The surface this nanobody covers on its target, a DUF4936 family protein from a Rhodocyclaceae bacterium, combines a helical face with a neighbouring strand. The helix offers small hydrophobic side chains among several aspartates, while the strand offers backbone for hydrogen bonding and a mix of charges. All structures and binding changes described here are computed, not measured.

Target sequence: MPGNGSELYIYYRLQPDALQALLPALREIQAALAADHGCRAALRRRRDDDTVMEIYSGLADPTALLVDLDARLDRIGFSRHLAADSGRHVERFECV

Starting nanobody: QVQLQESGGGLVQPGGSLRLSCAASGFTFSKDDMYWVRQAPEKGLEWVSTINPDGDETYYKDSVKGRFTVSRDNAKNTLYLQMNSLKPEDAAQYYCAKLQWYRRPGRRGEIYRVYRGQGTQVTVSS

Numbering runs sequentially along each chain, not by an antibody scheme. At the start, binder Tyr35, Leu45, Trp47, Leu99 and Val114 lie along the target helix from Thr63 to Ala71. In CDR3, Trp101 and Tyr112 bridge target Leu66 on the helix and Val90 on the strand. Binder Glu110 pairs its backbone with that of Val90 and forms a salt bridge with target Arg92.

## Round 1: position 109

The swap p.Gly109Lys probably gives a worse binder, by prediction. This CDR3 glycine only grazes target Tyr11, Val90 and Glu91. A long lysine may be hard to accommodate there, but the variant has no reliable pose to confirm it.

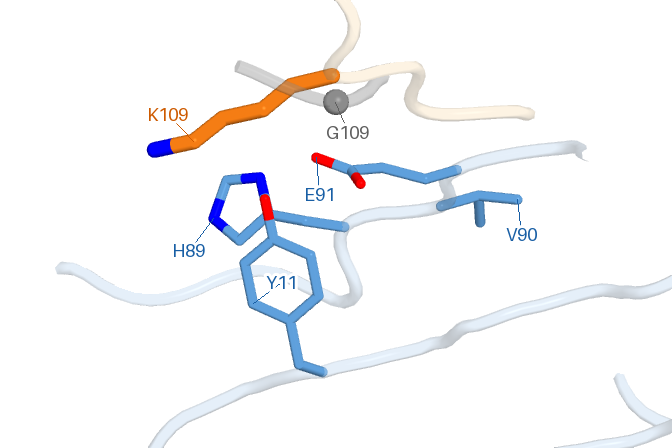
The p.Gly109Lys site, with the old residue gray, the new one orange, and target Tyr11, His89, Val90 and Glu91 blue. Throughout, dashed lines are the polar contacts of just the one model drawn; only those that persist from model to model count as bonds in the text.

## Round 2: positions 99, 101 and 111

With p.Leu99Ile, p.Trp101Phe and p.Ile111Gln, the nanobody is expected to bind about as before. Each new CDR3 side chain keeps its predecessor's target partners: Leu66 for Ile99, His89 for Gln111, and Leu66, Val90 and Arg92 for Phe101, which also reaches Thr63. The starting design stays.

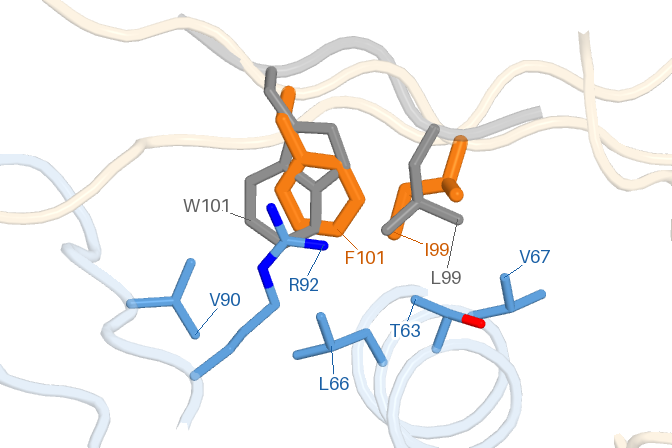
Swaps p.Trp101Phe and p.Leu99Ile beside target Thr63, Leu66, Val67, Val90 and Arg92.

## Round 3: positions 59, 101 and 110

Together, p.Tyr59Met, p.Trp101Leu and p.Glu110Ile make predicted binding far weaker. Binder Tyr59 has no stable contact to lose, but the other swaps remove the ring spanning helix and strand and the charge paired with target Arg92. Either loss could matter, and the new complex cannot be placed with confidence.

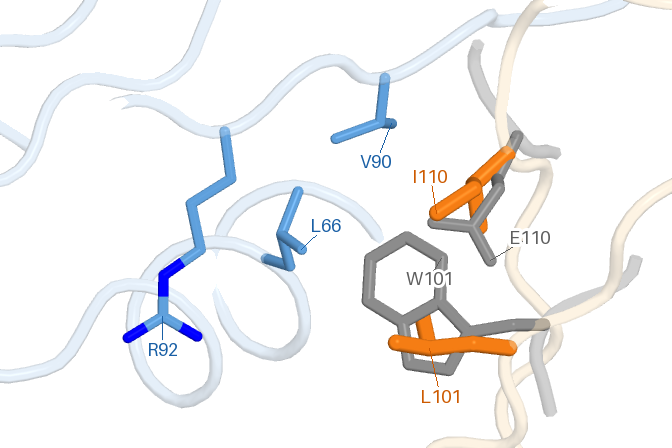
Swaps p.Glu110Ile and p.Trp101Leu beside target Leu66, Val90 and Arg92.

## Round 4: positions 101 and 110

For p.Trp101Tyr with p.Glu110Trp, the prediction is a far worse binder. Again no dependable pose emerges. Position 101 stays aromatic this time, so suspicion falls on losing the salt bridge to target Arg92, although the two swaps are not separated.

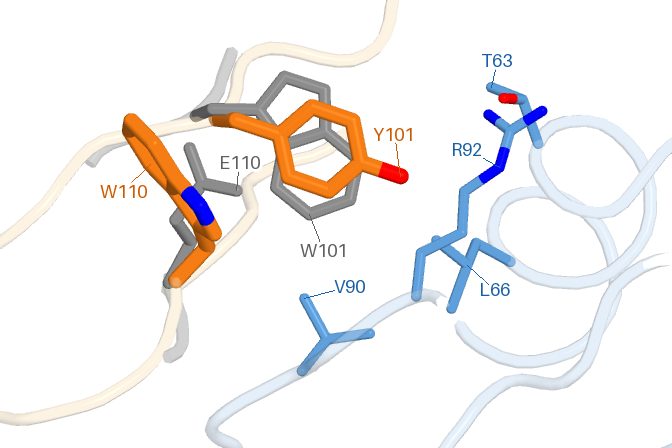
Swaps p.Trp101Tyr and p.Glu110Trp near target Thr63, Leu66, Val90 and Arg92.

## Round 5: positions 52, 57 and 111

Carrying p.Asn52Ser, p.Glu57Arg and p.Ile111Gln, the nanobody is predicted to bind more readily. Neither CDR2 position, 52 or 57, holds a steady contact before or after, and Gln111 rests on target His89 as the isoleucine does. The contacts do not explain the gain. All three swaps are carried forward.

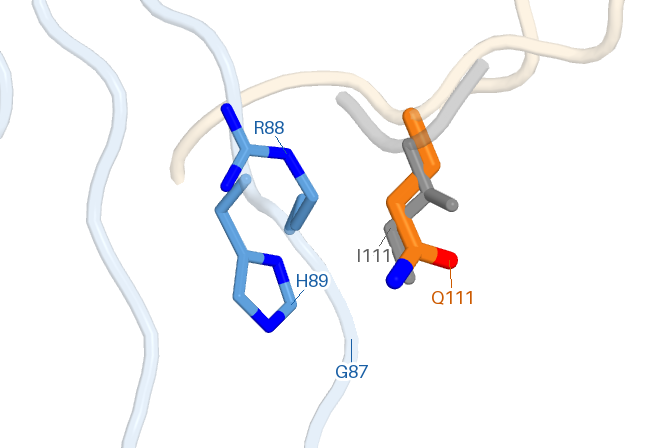
The p.Ile111Gln swap alongside target Gly87, Arg88 and His89.

## Round 6: position 59

The p.Tyr59Glu swap leaves modelled binding essentially no different. In the best design so far, Tyr59 lies against target Asp61, so glutamate puts two negative charges together. Binder Arg57 meanwhile gains a salt bridge to that aspartate, which may offset the repulsion. Tyrosine stays.

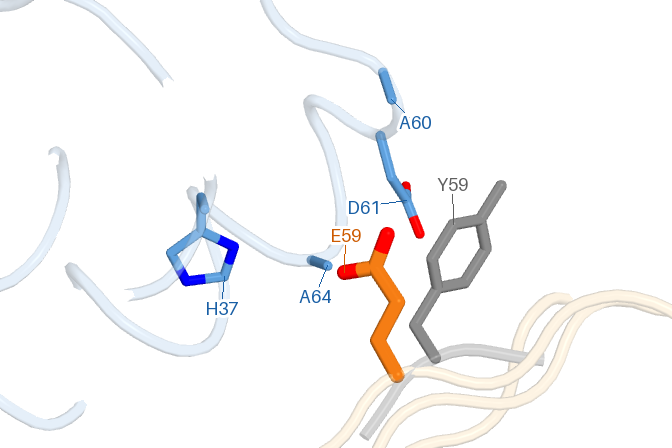
The p.Tyr59Glu swap among target His37, Ala60, Asp61 and Ala64.

## Round 7: positions 35 and 50

The pair p.Tyr35Met and p.Thr50Tyr is probably a neutral change, as computed. Met35 still covers target Thr63 and Val67 but loses the hydrogen bond to Thr63. Tyr50 turns a glancing contact into packing against target Asp61 and Thr63, and binder Gly109 gains a backbone hydrogen bond to target Glu91. These may balance out, and neither swap is kept.

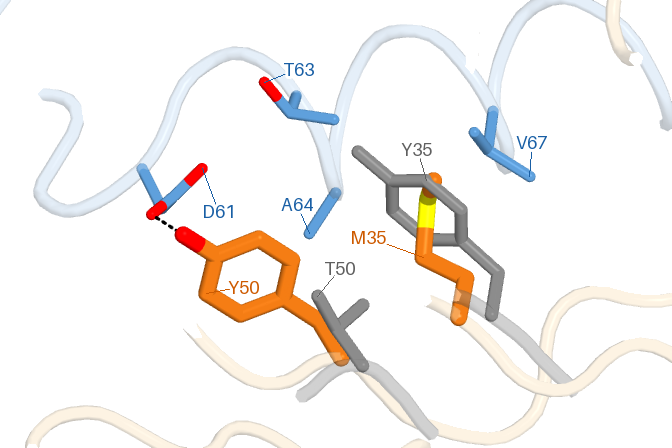
Swaps p.Tyr35Met and p.Thr50Tyr by target Asp61, Thr63, Ala64 and Val67.

## Round 8: positions 56 and 104

With p.Asp56Ser and p.Arg104Leu, the nanobody is expected to bind much as before. Neither position engages the target steadily in either form, and binder Gln111 slips off target His89 at no evident cost. The swaps are set aside.

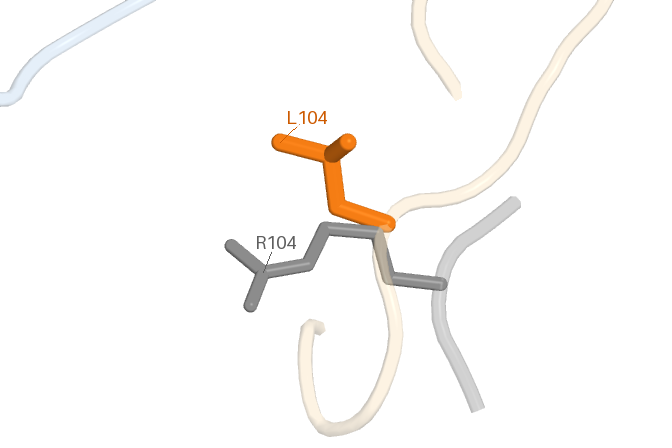
The p.Arg104Leu swap, with no target residue near enough to draw.

## Round 9: positions 57 and 99

Combining p.Arg57Ile with p.Leu99Glu makes computed binding far weaker. Binder Arg57 has no lasting contact, whereas Leu99 sits on target Leu66 and Val67. Burying a carboxylate on that greasy patch is the likelier problem, but the pose is uncertain and the arginine's loss could contribute.

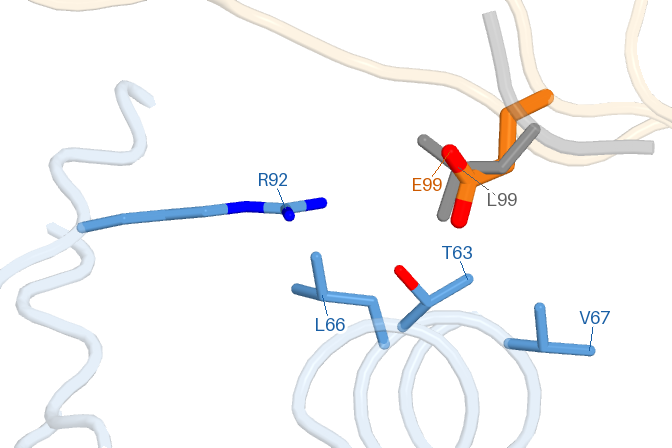
The p.Leu99Glu swap near target Thr63, Leu66, Val67 and Arg92.

## Round 10: positions 33 and 109

For p.Asp33Ser with p.Gly109Ser, the prediction is a better binder. Ser33 gives up the aspartate's hydrogen bond to target Thr63 and merely brushes it. Ser109, unlike the loosely touching glycine, packs against target His89 and hydrogen bonds to it. Binder Tyr112 loses its bond to the backbone of target Leu66. This round alone cannot apportion the credit, and both swaps join the best design so far.

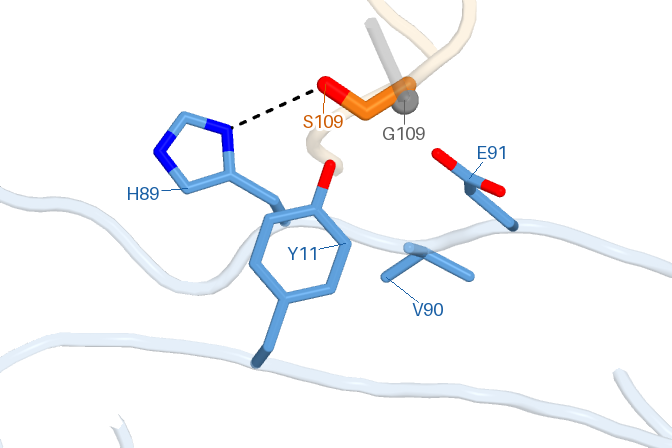
The p.Gly109Ser swap beside target Tyr11, His89, Val90 and Glu91.

## Round 11: positions 108, 110 and 111

Given p.Arg108His, p.Glu110Lys and p.Gln111Ser, the nanobody is predicted to bind far less readily. Lys110 keeps the backbone pairing with target Val90, but now faces Arg92 with a like charge. Ser111 loses the packing on target His89, and His108 loses a faint touch on Glu91. The charge reversal is the most plausible cause, though it is not isolated.

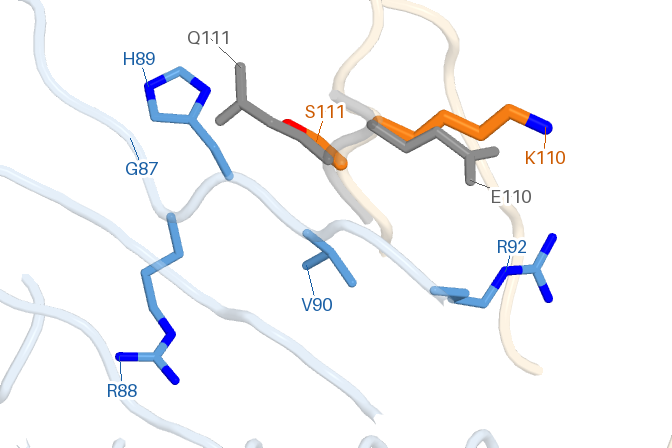
Swaps p.Glu110Lys and p.Gln111Ser along target Arg88, His89, Val90 and Arg92.

## Round 12: position 101

On its own, p.Trp101Phe makes little difference to predicted binding. The smaller ring keeps target Leu66 and Arg92 and trades Val90 for Thr63. A phenyl ring apparently serves about as well as the indole, and tryptophan stays.

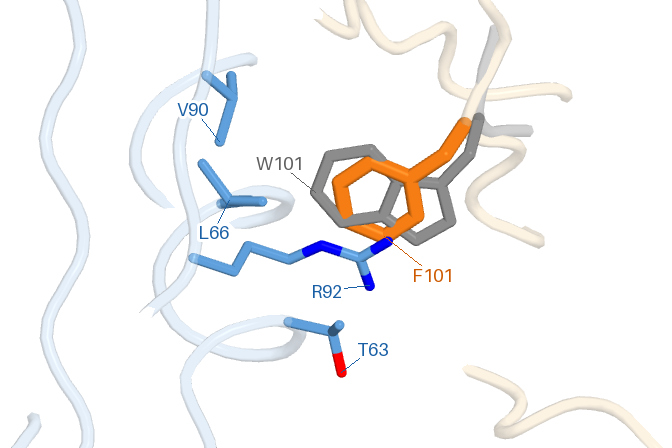
The p.Trp101Phe swap among target Thr63, Leu66, Val90 and Arg92.

## Round 13: positions 35, 109 and 114

The set p.Tyr35Leu, p.Ser109His and p.Val114Asn is probably neutral, as modelled. Leu35 covers target Thr63 and Val67 without the hydrogen bond, and His109 preserves both interactions with target His89. Asn114 largely gives up the valine's hold on target Val67 and Asp70. Other contacts shift both ways, with binder Tyr112 leaving target Val90 and bonding to Asp70. None of the swaps is kept.

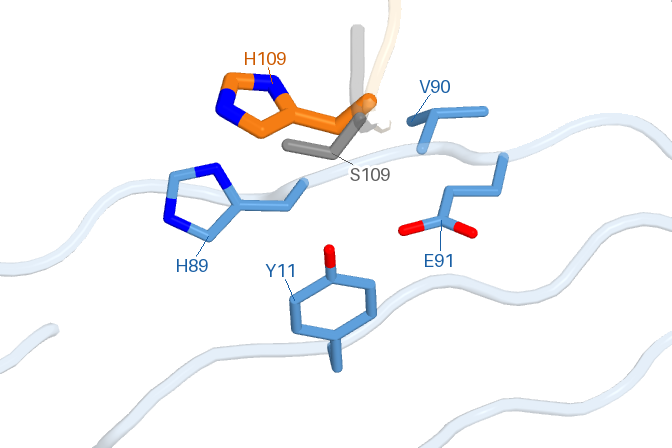
The p.Ser109His swap near target Tyr11, His89, Val90 and Glu91.

## Round 14: position 35

With p.Tyr35Ser alone, the nanobody is predicted to bind far more readily. Serine keeps target Val67 but surrenders both the packing and the hydrogen bond on Thr63. In exchange, binder Ser33, Thr50 and Leu99 all settle onto that threonine, although binder Lys61 loses a salt bridge to target Asp36 and Tyr112 comes off target Asp70.

A reasonable inference is that the bulky tyrosine holds its neighbours away from the helix. Methionine and leucine, each tried alongside other swaps, may still be too large to give the same relief. Ser35 is carried forward.

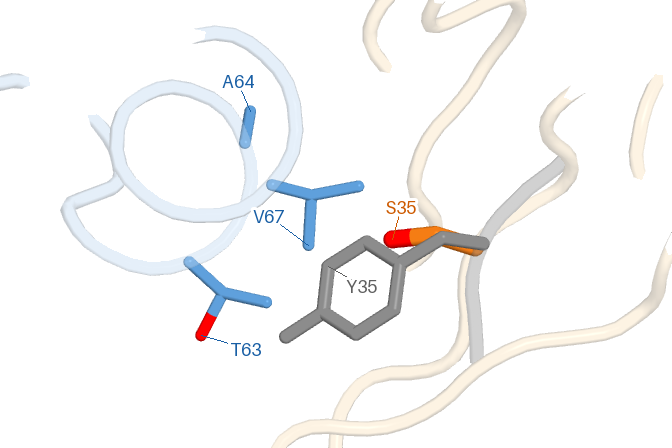
The p.Tyr35Ser swap facing target Thr63, Ala64 and Val67.

## Round 15: position 33

The p.Ser33Ala swap leaves computed binding about the same. Alanine sits against target Thr63 just as serine does, which suggests the hydroxyl is dispensable. Serine remains.

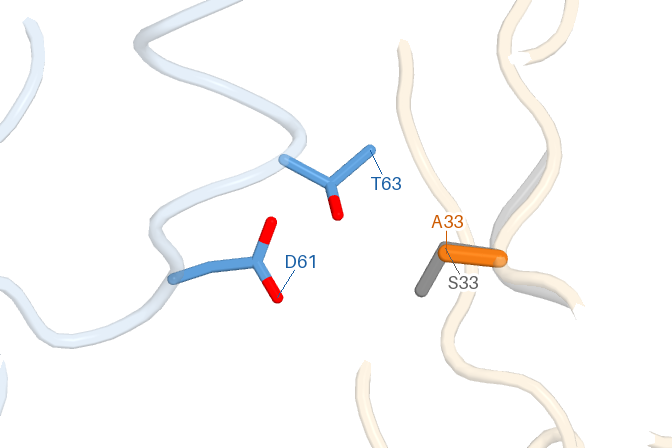
The p.Ser33Ala swap beside target Asp61 and Thr63.

## Round 16: position 59

For p.Tyr59His, the prediction is a roughly neutral change. Histidine keeps the packing on target Asp61 and adds a hydrogen bond, perhaps worth little where water competes for it. The swap is not retained.

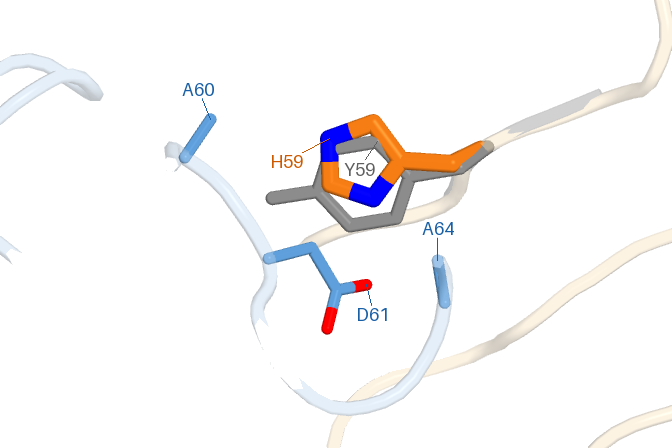
The p.Tyr59His swap by target Ala60, Asp61 and Ala64.

## Round 17: positions 35 and 111

Carrying p.Ser35Arg and p.Gln111Tyr, the nanobody is expected to bind far less readily. Arg35 contacts target Thr63 instead of Val67, and binder Ser33, Trp47 and Leu45 lose contacts with target Thr63, Val67 and Arg75, respectively. Tyr111 only skims target Arg88, whereas glutamine lies along Gly87, Arg88 and His89. New strand contacts from binder Arg104 and Ser109 do not compensate. Renewed crowding at position 35 would fit, but either swap could be responsible.

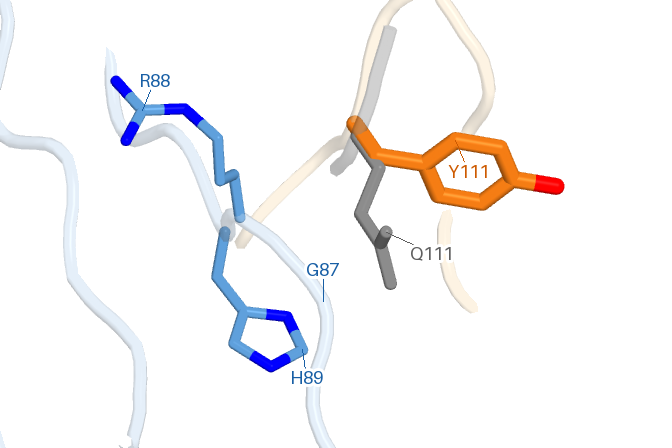
The p.Gln111Tyr swap alongside target Gly87, Arg88 and His89.

## Round 18: position 109

The reversion p.Ser109Gly makes predicted binding scarcely different. Glycine loses the hydrogen bond and packing with target His89, and binder Gln111 leaves target Arg88. This hints that the gain in round 10 owes more to replacing Asp33, though the design has since changed at position 35. Ser109 stays.

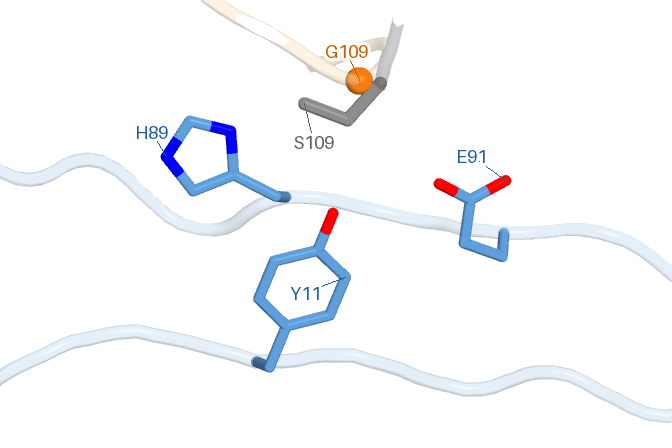
The p.Ser109Gly swap near target Tyr11, His89 and Glu91.

## Round 19: positions 59 and 101

The pair p.Tyr59Trp and p.Trp101Asp probably gives a worse binder, as computed. Trp59 keeps the contact with target Asp61, but Asp101 holds none of the ring's contacts with target Leu66, Val90 and Arg92. Binder Thr50 and Gln111 also lose some packing. The missing ring at 101 is the likelier cause, and neither swap is kept.

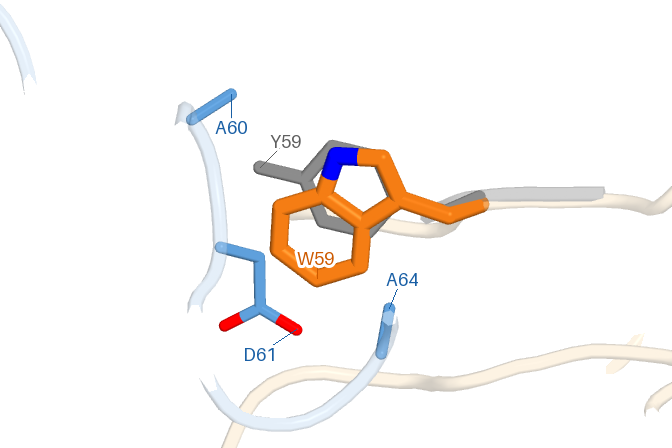
The p.Tyr59Trp swap beside target Ala60, Asp61 and Ala64.

## The resulting design

The best design overall comes from round 14 and is predicted to bind far better than the start, with a confidently modelled interface. It carries p.Asp33Ser, p.Tyr35Ser, p.Asn52Ser, p.Glu57Arg, p.Gly109Ser and p.Ile111Gln.

Final sequence: QVQLQESGGGLVQPGGSLRLSCAASGFTFSKDSMSWVRQAPEKGLEWVSTISPDGDRTYYKDSVKGRFTVSRDNAKNTLYLQMNSLKPEDAAQYYCAKLQWYRRPGRRSEQYRVYRGQGTQVTVSS

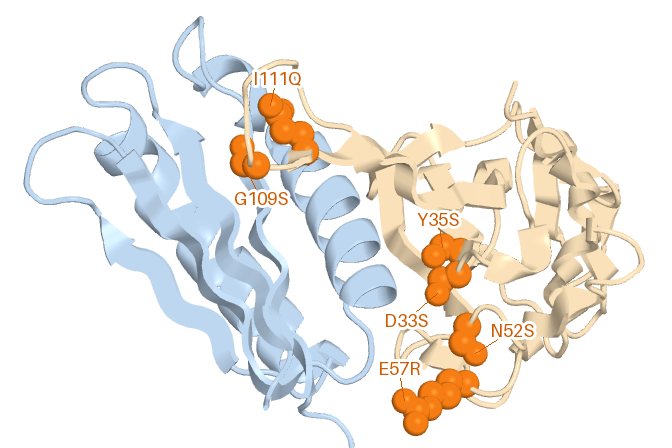
The whole final complex, with the target pale blue, the binder pale orange, and side chains that differ from the start as orange spheres.

## What this target wants

Against the helix, the predictions favor small residues in CDR1: serine at binder position 35, the clearest single gain, and serine or alanine at 33. Around them, a hydrophobic residue at 99, leucine or isoleucine, covers target Leu66, while binder Leu45, Trp47, Thr50 and Val114 complete the packing.

Toward the strand, they favor tryptophan or phenylalanine at 101, lying on target Leu66 and Arg92, with binder Tyr112 also spanning helix and strand. They favor keeping Glu110 opposite target Arg92, since every variant replacing it fares far worse, albeit always with other swaps. Glutamine at 111 fits along target Gly87 to His89. Position 59 is permissive, and 109 accepts glycine, serine or, in combination, histidine.

The predictions disfavor lysine at 109 and tyrosine at 35. Less certainly, because the swaps come in groups, they also disfavor acids at 99 or 101, a positive charge at 110, and arginine at 35 paired with tyrosine at 111. On this surface, close packing and matched charge appear to count for more than an extra hydrogen bond.